The target is 6-carboxy-5,6,7,8-tetrahydropterin synthase from Planctomycetota: MLVVVYQLSVKTSFSAAHALVLSGKREQVHGHDWHLTVLVEGAVLDEDGLLCDFHALESLVDRIVAPFRNADLNAAEAFSGRNPSAENVVEFIGRALVLELPAEIRLARISVTEAPGCVAHWIPDHADERIIP

The starting design is a 92-residue minibinder: QRRSAAERDRLRRRRQRRTLKRMLRYLNRHAPHSKNPLVKRLKAALERLLEELEAADSADGSDRRLDVKFRRVLRVFLDFKEEHEFLNAFLQ

Backbone model:
């Protein structure tokens, strides 16, 4: 039996500032609009033909990123002791999504655009998890 | 036989409950005052899943959603534990 996999994405953005420590020196703090794309997937549609409720997914993402909105990421507890690089930001949000997504769908990829043309992706390891209806 | 499958499910749920309790004890011992939001979310996820598993005595033990949730919390916990133990060894 072939398994049909659906993918859905939601996008949101937040304004946040960061400064990276590079070679022991801290750069100037600067602000960005961070554009987040959350890609989820699954094989089971509900009785209305939906993989999930987009509003519920958007609300979940909003709750996870709310502490970053209009914040200095260097001061955020999520990045204590780590550079708040695009890679670390997208990994944090991705791991929170792994913990909190409904069991019927899973995170396929999460991406953040820090600047035009500069995108960091985080892809969770699902080696032990198969998509089965 | 159905009894054999049901016994396997009960044993799996018992092992999962035990493992969740051990993960919580680890976090409480090694990160008791952590302000890290991922640690807080992990603790909450472990507690919610443990409540779901304890309620499963009255629920179908074959619910695959519980196994999915267990694997997810386990993965995030192991990533934390590996990072935590690496930093402790590195700082020694």
């Amino acid at each position: 039996m072939l398994v049909v996999v659906y993918q859905l994405s939601v996008k949101t953005s937040f304004s946040a500032a960061h400064a990276l420590v590079l070679s022991g020196k801290r750069e100037q703090v600067h602000g960005h609009d961070w554009h987040l794309t959350v890609l989820v997937e699954g094989a089971v549609l509900d009785e209305d033909g939906l993989l999930c409720d987009f509003h519920a997914l958007e609300s979940l993402v909003d709750r996870i990123v709310a502490p970053f909105r209009n914040a200095d990421l260097n001061a955020a507890e999520a990045f204590s002791g780590r550079n708040p690089s695009a890679e670390n930001v997208v990994e944090f949000i991705g791991r929170a999504l792994v913990l909190e997504l409904p069991a019927e769908i899973r995170l396929a990829r999460i991406s953040v655009t820090e600047a035009p043309g500069c995108v960091a992706h985080w892809i969770p390891d699902h080696a032990d998890e198969r998509i089965i209806p | 036989q159905r009894r054999s499958a049901a016994e396997r499910d009960r044993l799996r749920r018992r092992r999962q409950r035990r493992t969740l309790k051990r993960m919580l004890r680890y976090l409480n011992r090694h990160a008791p005052h952590s302000k890290n939001p991922l640690v807080k979310r992990l603790k909450a996820a472990l507690e919610r899943l443990l409540e779901e598993l304890e309620a499963a005595d009255s629920a179908d033990g074959s619910d695959r959603r519980l196994d999915v949730k267990f694997r997810r919390v386990l993965r995030v916990f192991l990533d934390f534990k590996e990072e935590h133990e690496f930093l402790n060894a590195f700082l020694q």

The site centers on a target helix carrying F92, R95, V98, L99 and E100, and the loop that follows it. The binder covers it with its second and third helices, while a binder loop reaches the target's E77. All structures here are computed, so every effect on binding is a prediction, not a measurement.

Each round makes substitutions in the reference, the best binder so far.

## Round 1: position 51

The binder's E51, on helix 2, has no lasting contact with the target. What does E51->R do to complex formation?

It is predicted to leave it unaffected, and the reference stays. R51 finds no partner either, which probably explains why reversing the charge matters little. Elsewhere, binder E83 gains a salt bridge to target R82.

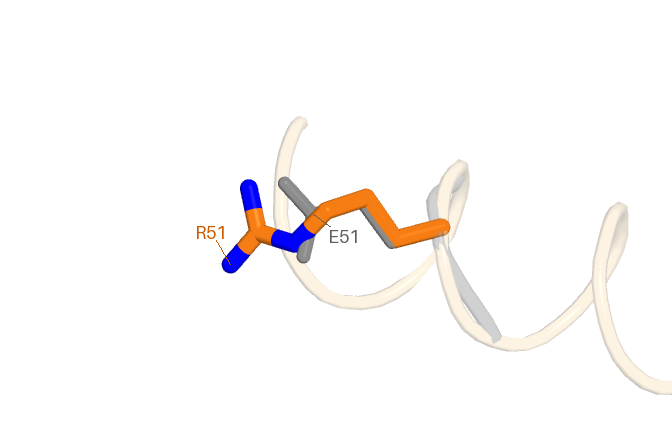
E51->R, with no target residue near enough to draw; close-ups show old side chains in gray, new ones in orange and target residues in blue. The close-ups each come from a single predicted structure, whose polar contacts are dashed; the text goes by what most predictions agree on, which may be fewer bonds.

## Round 2: positions 36, 42 and 48

Binder N36, in the loop, grazes target E77, A78 and F92. On helix 2, L42 rests on target L99 and R48 brushes target E100. Does N36->I + L42->Q + R48->E strengthen, weaken or preserve binding?

It weakens it greatly, by this estimate, and is discarded. The binder cannot be placed reliably. A polar glutamine against leucine and a glutamate near another glutamate are both plausible causes.

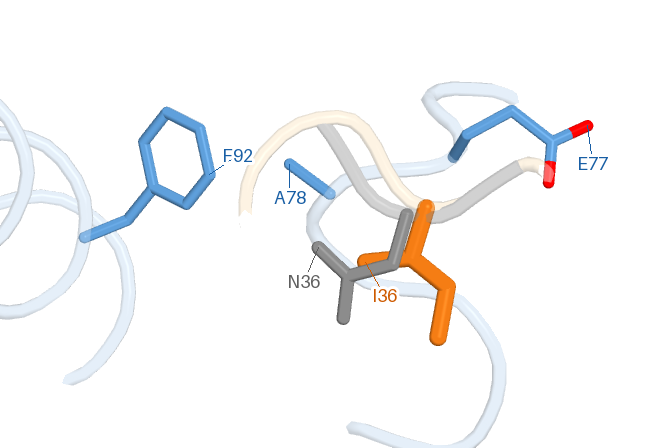
N36->I overlaid on the reference pose, with target E77, A78 and F92.

## Round 3: positions 38, 52 and 75

Binder L38, on helix 2, lies against target F92 and R95, while E52 and R75 have no steady partners. Would you expect L38->M + E52->A + R75->K to help the binder engage?

Yes, it is predicted to help, and all three enter the reference. M38 keeps the same neighbors, A52 stays free, and K75 forms a salt bridge with target D125. Binder K69 gains hydrogen bonds to the backbone of target L99 and L101. The added polar contacts may explain the gain, but no single substitution can take the credit.

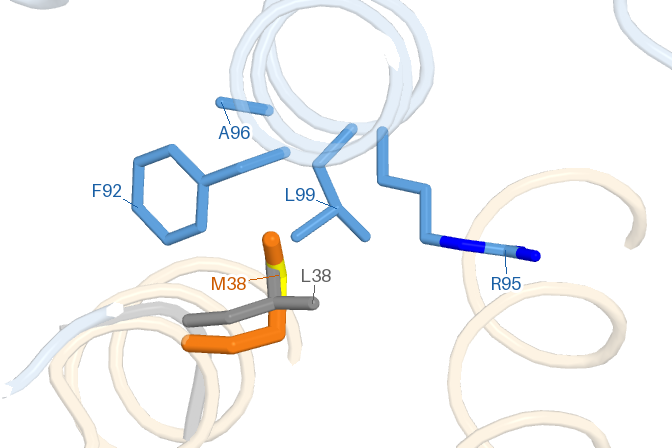
L38->M with target F92, R95, A96 and L99.

## Round 4: positions 38, 41 and 42

Along binder helix 2, M38 touches target F92 and R95, R41 meets target I64 and pairs with E100, and L42 covers target L99. Would M38->A + R41->K + L42->T leave binding unaffected?

No, predicted binding drops sharply, so the reference stands. No dependable pose emerges. Shrinking three interface side chains together probably removes too much contact surface.

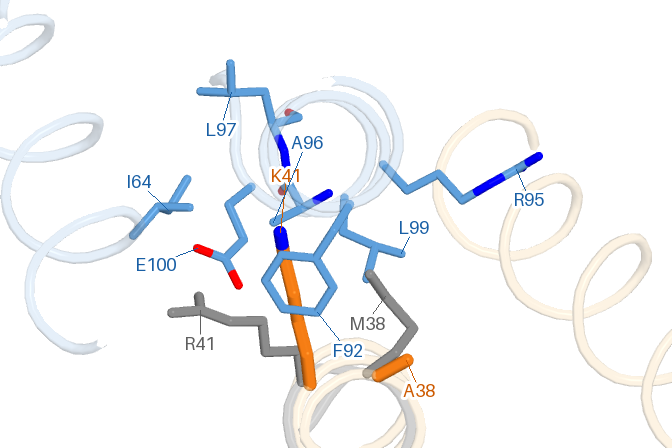
R41->K and M38->A overlaid on the reference pose, with target I64, F92, R95, L99 and E100.

## Round 5: position 69

Binder K69, on helix 3, touches target A103 and hydrogen-bonds to the backbone of L99 and L101. How does K69->H affect complex formation?

Complex formation is predicted to be disfavored, and lysine stays. The binder adopts a different pose, with H69 holding no steady contact. Histidine is shorter and mostly neutral, so it may be unable to serve the backbone carbonyls at the end of the target helix.

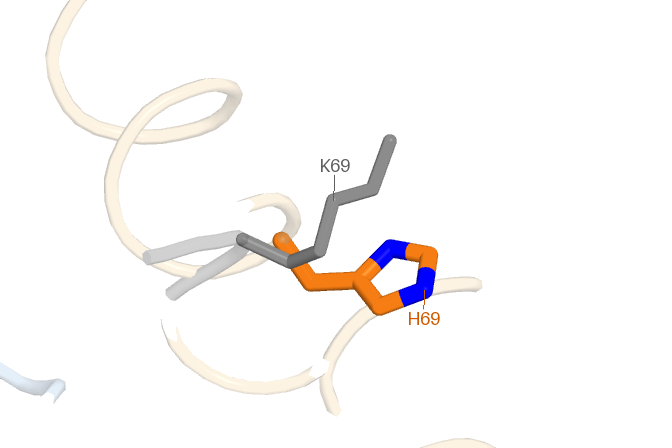
K69->H with the old binder overlaid on the new pose and no target residue near enough to draw.

## Round 6: position 64

The binder's R64, on helix 3, just brushes target I132. Does R64->A strengthen, weaken or preserve binding?

It preserves it, by this estimate, and the reference is unchanged. Alanine gives up the contact, which apparently contributes little.

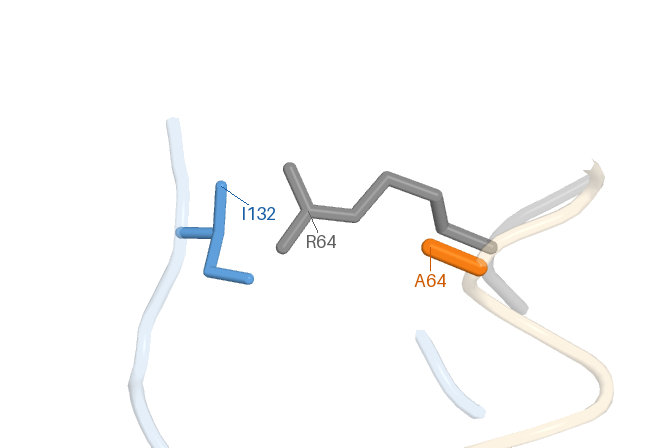
R64->A with target I132.

## Round 7: positions 41, 71 and 72

Binder R41 contacts target I64 and E100, and R71 hydrogen-bonds to the backbone of target D128. Binder R72 touches target V98 and R106, bonds to the backbone of L101, P102 and I105, and pairs with E129. Should R41->V + R71->V + R72->Q help engagement?

No, it is expected to hinder it badly, and is dropped. V41 meets target A96, L99 and E100, while V71 only skims D128 and E129. Q72 keeps target V98 and hydrogen-bonds to E129, but loses the backbone bonds. Binder K75 also lets go of target D125. These combined polar losses may account for the decline.

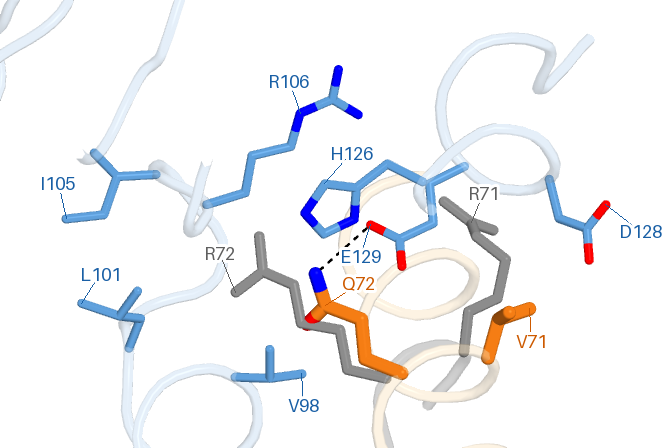
R72->Q and R71->V with target V98, L101, I105, R106, D128 and E129.

## Round 8: positions 30, 69 and 75

Binder H30, on helix 1, has no steady target contact. K69 holds the target backbone at L99 and L101, and K75 pairs with target D125. Would H30->P + K69->Q + K75->S leave binding unaffected?

No, computed binding falls steeply, and none is kept. The pose becomes uncertain. Two interacting positive charges disappear, and proline may also disturb helix 1.

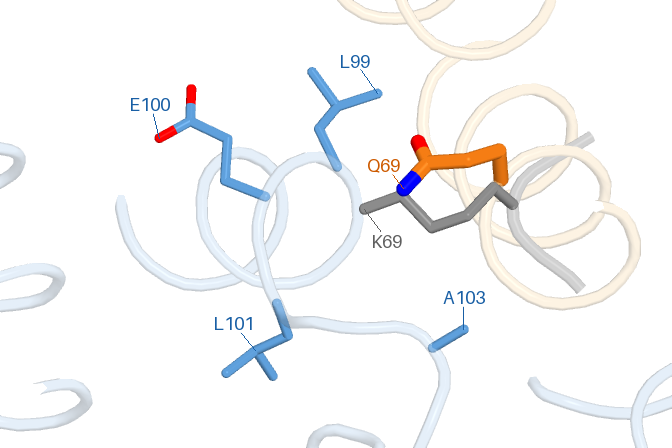
K69->Q overlaid on the reference pose, with target L99, E100, L101 and A103.

## Round 9: position 69

Binder K69 still contacts target L99, L101 and A103. What does K69->Q alone do to complex formation?

It is predicted to be strongly disfavored, again with no trustworthy pose, so lysine remains. This substitution could by itself explain round 8. In this reference, a neutral amide seems a poor replacement for a charged amine facing backbone carbonyls.

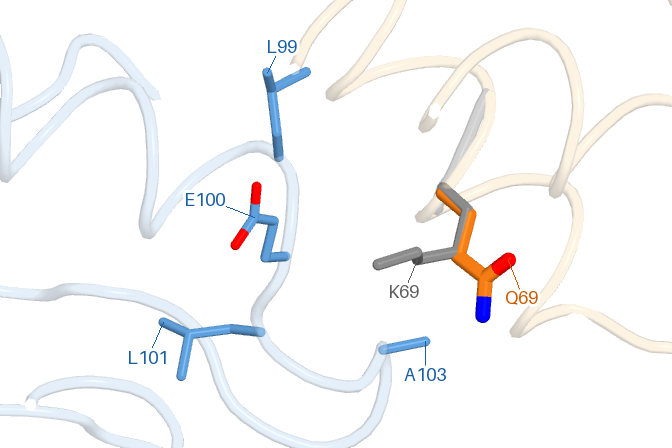
K69->Q alone, overlaid on the reference pose, with target L99, E100, L101 and A103.

## Round 10: position 71

Binder R71 donates a hydrogen bond to the backbone of target D128. Does R71->E strengthen, weaken or preserve binding?

It preserves it, by this estimate, and is not adopted. E71 has no lasting contact, so the bond looks dispensable. That suggests position 71 was not the main problem in round 7.

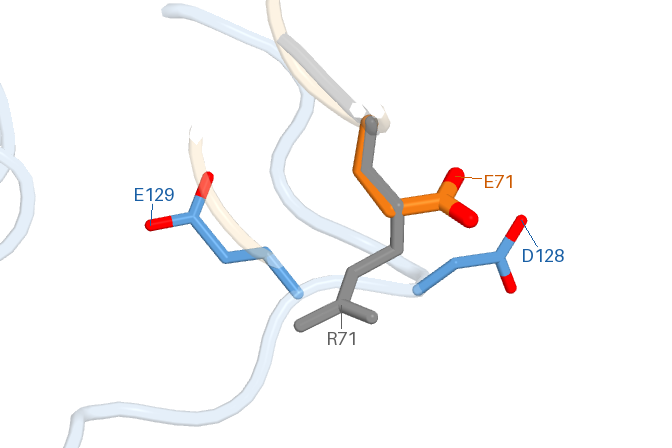
R71->E with target D128 and E129.

## Round 11: position 73

Binder V73, on helix 3, lightly touches target L99. Would you expect V73->I to help engagement?

No, predicted engagement is about the same, and valine stays. I73 makes equally light contact, so the extra carbon probably buries little new surface.

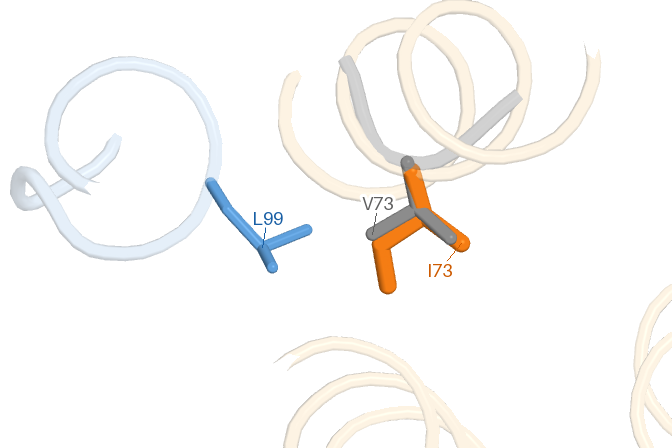
V73->I with target L99.

## Round 12: position 79

Binder D79, on helix 3, forms a salt bridge with target R95. Would D79->E leave binding unaffected?

Yes, the prediction is essentially unchanged, as is the reference. E79 keeps the bridge, suggesting that either acid can reach the flexible arginine. Binder K75 trades its bridge with target D125 for a backbone hydrogen bond.

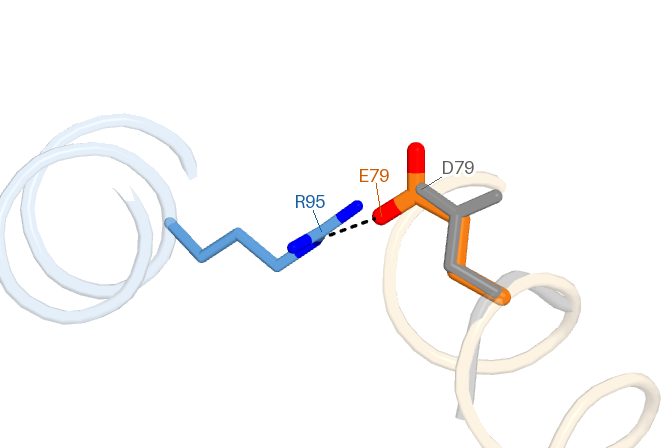
D79->E with target R95.

## Round 13: positions 38, 42 and 65

Binder M38 sits against target F92 and R95, and L42 against target L99. Binder R65, on helix 3, touches target A103 and pairs with E104. How does M38->I + L42->G + R65->G affect complex formation?

It is predicted to be heavily disfavored, with no reliable pose, and is set aside. The glycines remove a hydrophobic contact and a salt bridge, and may loosen both helices.

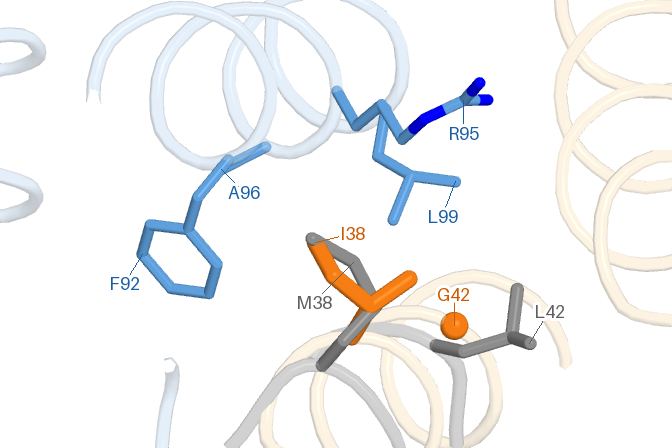
M38->I and L42->G with target F92, R95, A96 and L99.

## Round 14: positions 35, 36 and 72

In the binder's loop, K35 touches target E77 and N36 grazes it. Binder R72 holds the target backbone at L101, P102 and I105, and pairs with E129. Does K35->T + N36->D + R72->M strengthen, weaken or preserve binding?

It preserves it, by this estimate, without replacing the reference. T35 skims target E77, D36 has no steady partner, and the pose shifts. M72 lies against target V98, P124 and H126, while binder R48 and K69 gain bonds to the target backbone. These contacts may offset the loss of arginine's network.

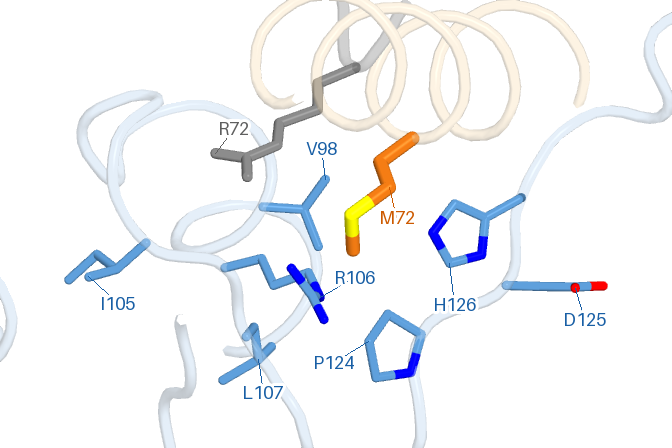
R72->M with target V98, I105, R106, P124 and H126.

## Round 15: position 41

Binder R41 leans on target I64 and forms a salt bridge with E100. Would you expect R41->F to help engagement?

Yes, it is predicted to help, and F41 joins the reference. The ring contacts target I64, F92 and A96, and binder K35 and N36 gain backbone hydrogen bonds to target E77. Covering this nonpolar patch with a large, flat side chain seems worth more than the salt bridge.

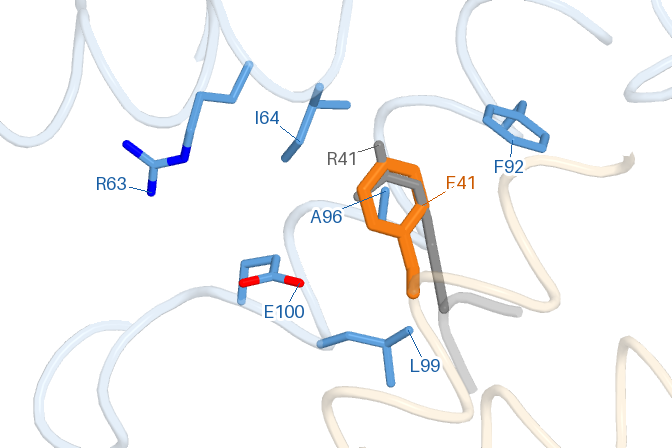
R41->F with target I64, F92, A96, L99 and E100.

## Round 16: positions 47, 69 and 81

Binder E47 and K81 have no steady partners, while K69 contacts target L99, L101 and A103. Would E47->G + K69->Q + K81->R leave binding unaffected?

Yes, predicted binding is about level, and the reference holds. G47 and R81 stay free. Q69 keeps target A103 and the bond to L101, and binder R48 now bonds to the backbone of target L99. The contrast with round 9 may reflect support from F41, though the accompanying substitutions could also contribute.

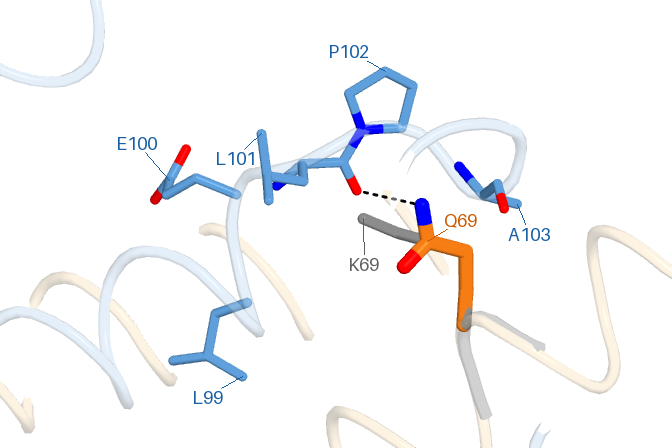
K69->Q with target L99, E100, L101, P102 and A103.

## Round 17: position 87

Binder L87, on helix 3, brushes target S80 and G81. What does L87->Y do to complex formation?

It is predicted to leave it unaffected, so leucine stays. Y87 lies more fully against both residues, but binder F41 loses contact with target F92, perhaps canceling any benefit.

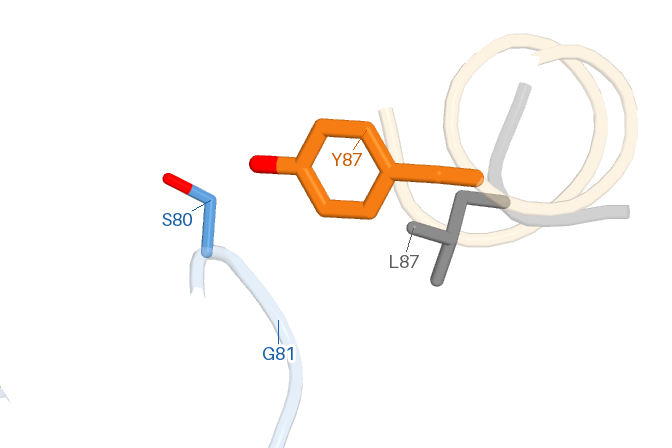
L87->Y with target S80 and G81.

## What this target wants

The best design comes from round 15 and carries L38->M + R41->F + E52->A + R75->K: QRRSAAERDRLRRRRQRRTLKRMLRYLNRHAPHSKNPMVKFLKAALERLLEALEAADSADGSDRRLDVKFRRVLKVFLDFKEEHEFLNAFLQ

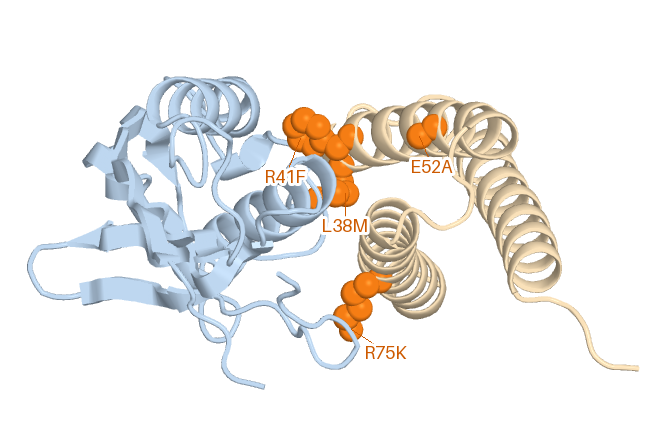
The final complex, with the target in pale blue, the binder in pale orange and side chains that differ from the start as orange spheres.

This design has a confidently modeled interface and is predicted to bind better than the start.

On binder helix 2, the predictions favor a hydrophobic face: P37, M38 and an aromatic F41 around target F92, with L42 and A45 on target L99. Small or polar residues at 42 look risky, although they were only tested alongside other substitutions.

On helix 3, they favor nonpolar V76 against target V98 and L99, and long, positive side chains at 69 and 72 that bond to the target backbone. Glutamine at 69 and methionine at 72 are each tolerated in one combination, without predicted gain. Binder R65 pairs with target E104, and either acid at 79 suits target R95. Binder positions 51, 64, 71 and 87 appear forgiving, and K75's bridge to target D125 is absent from the final model.

Above all, the predictions favor covering the target's nonpolar patch while satisfying the exposed backbone beside it, and they warn against stripping several of those contacts at once.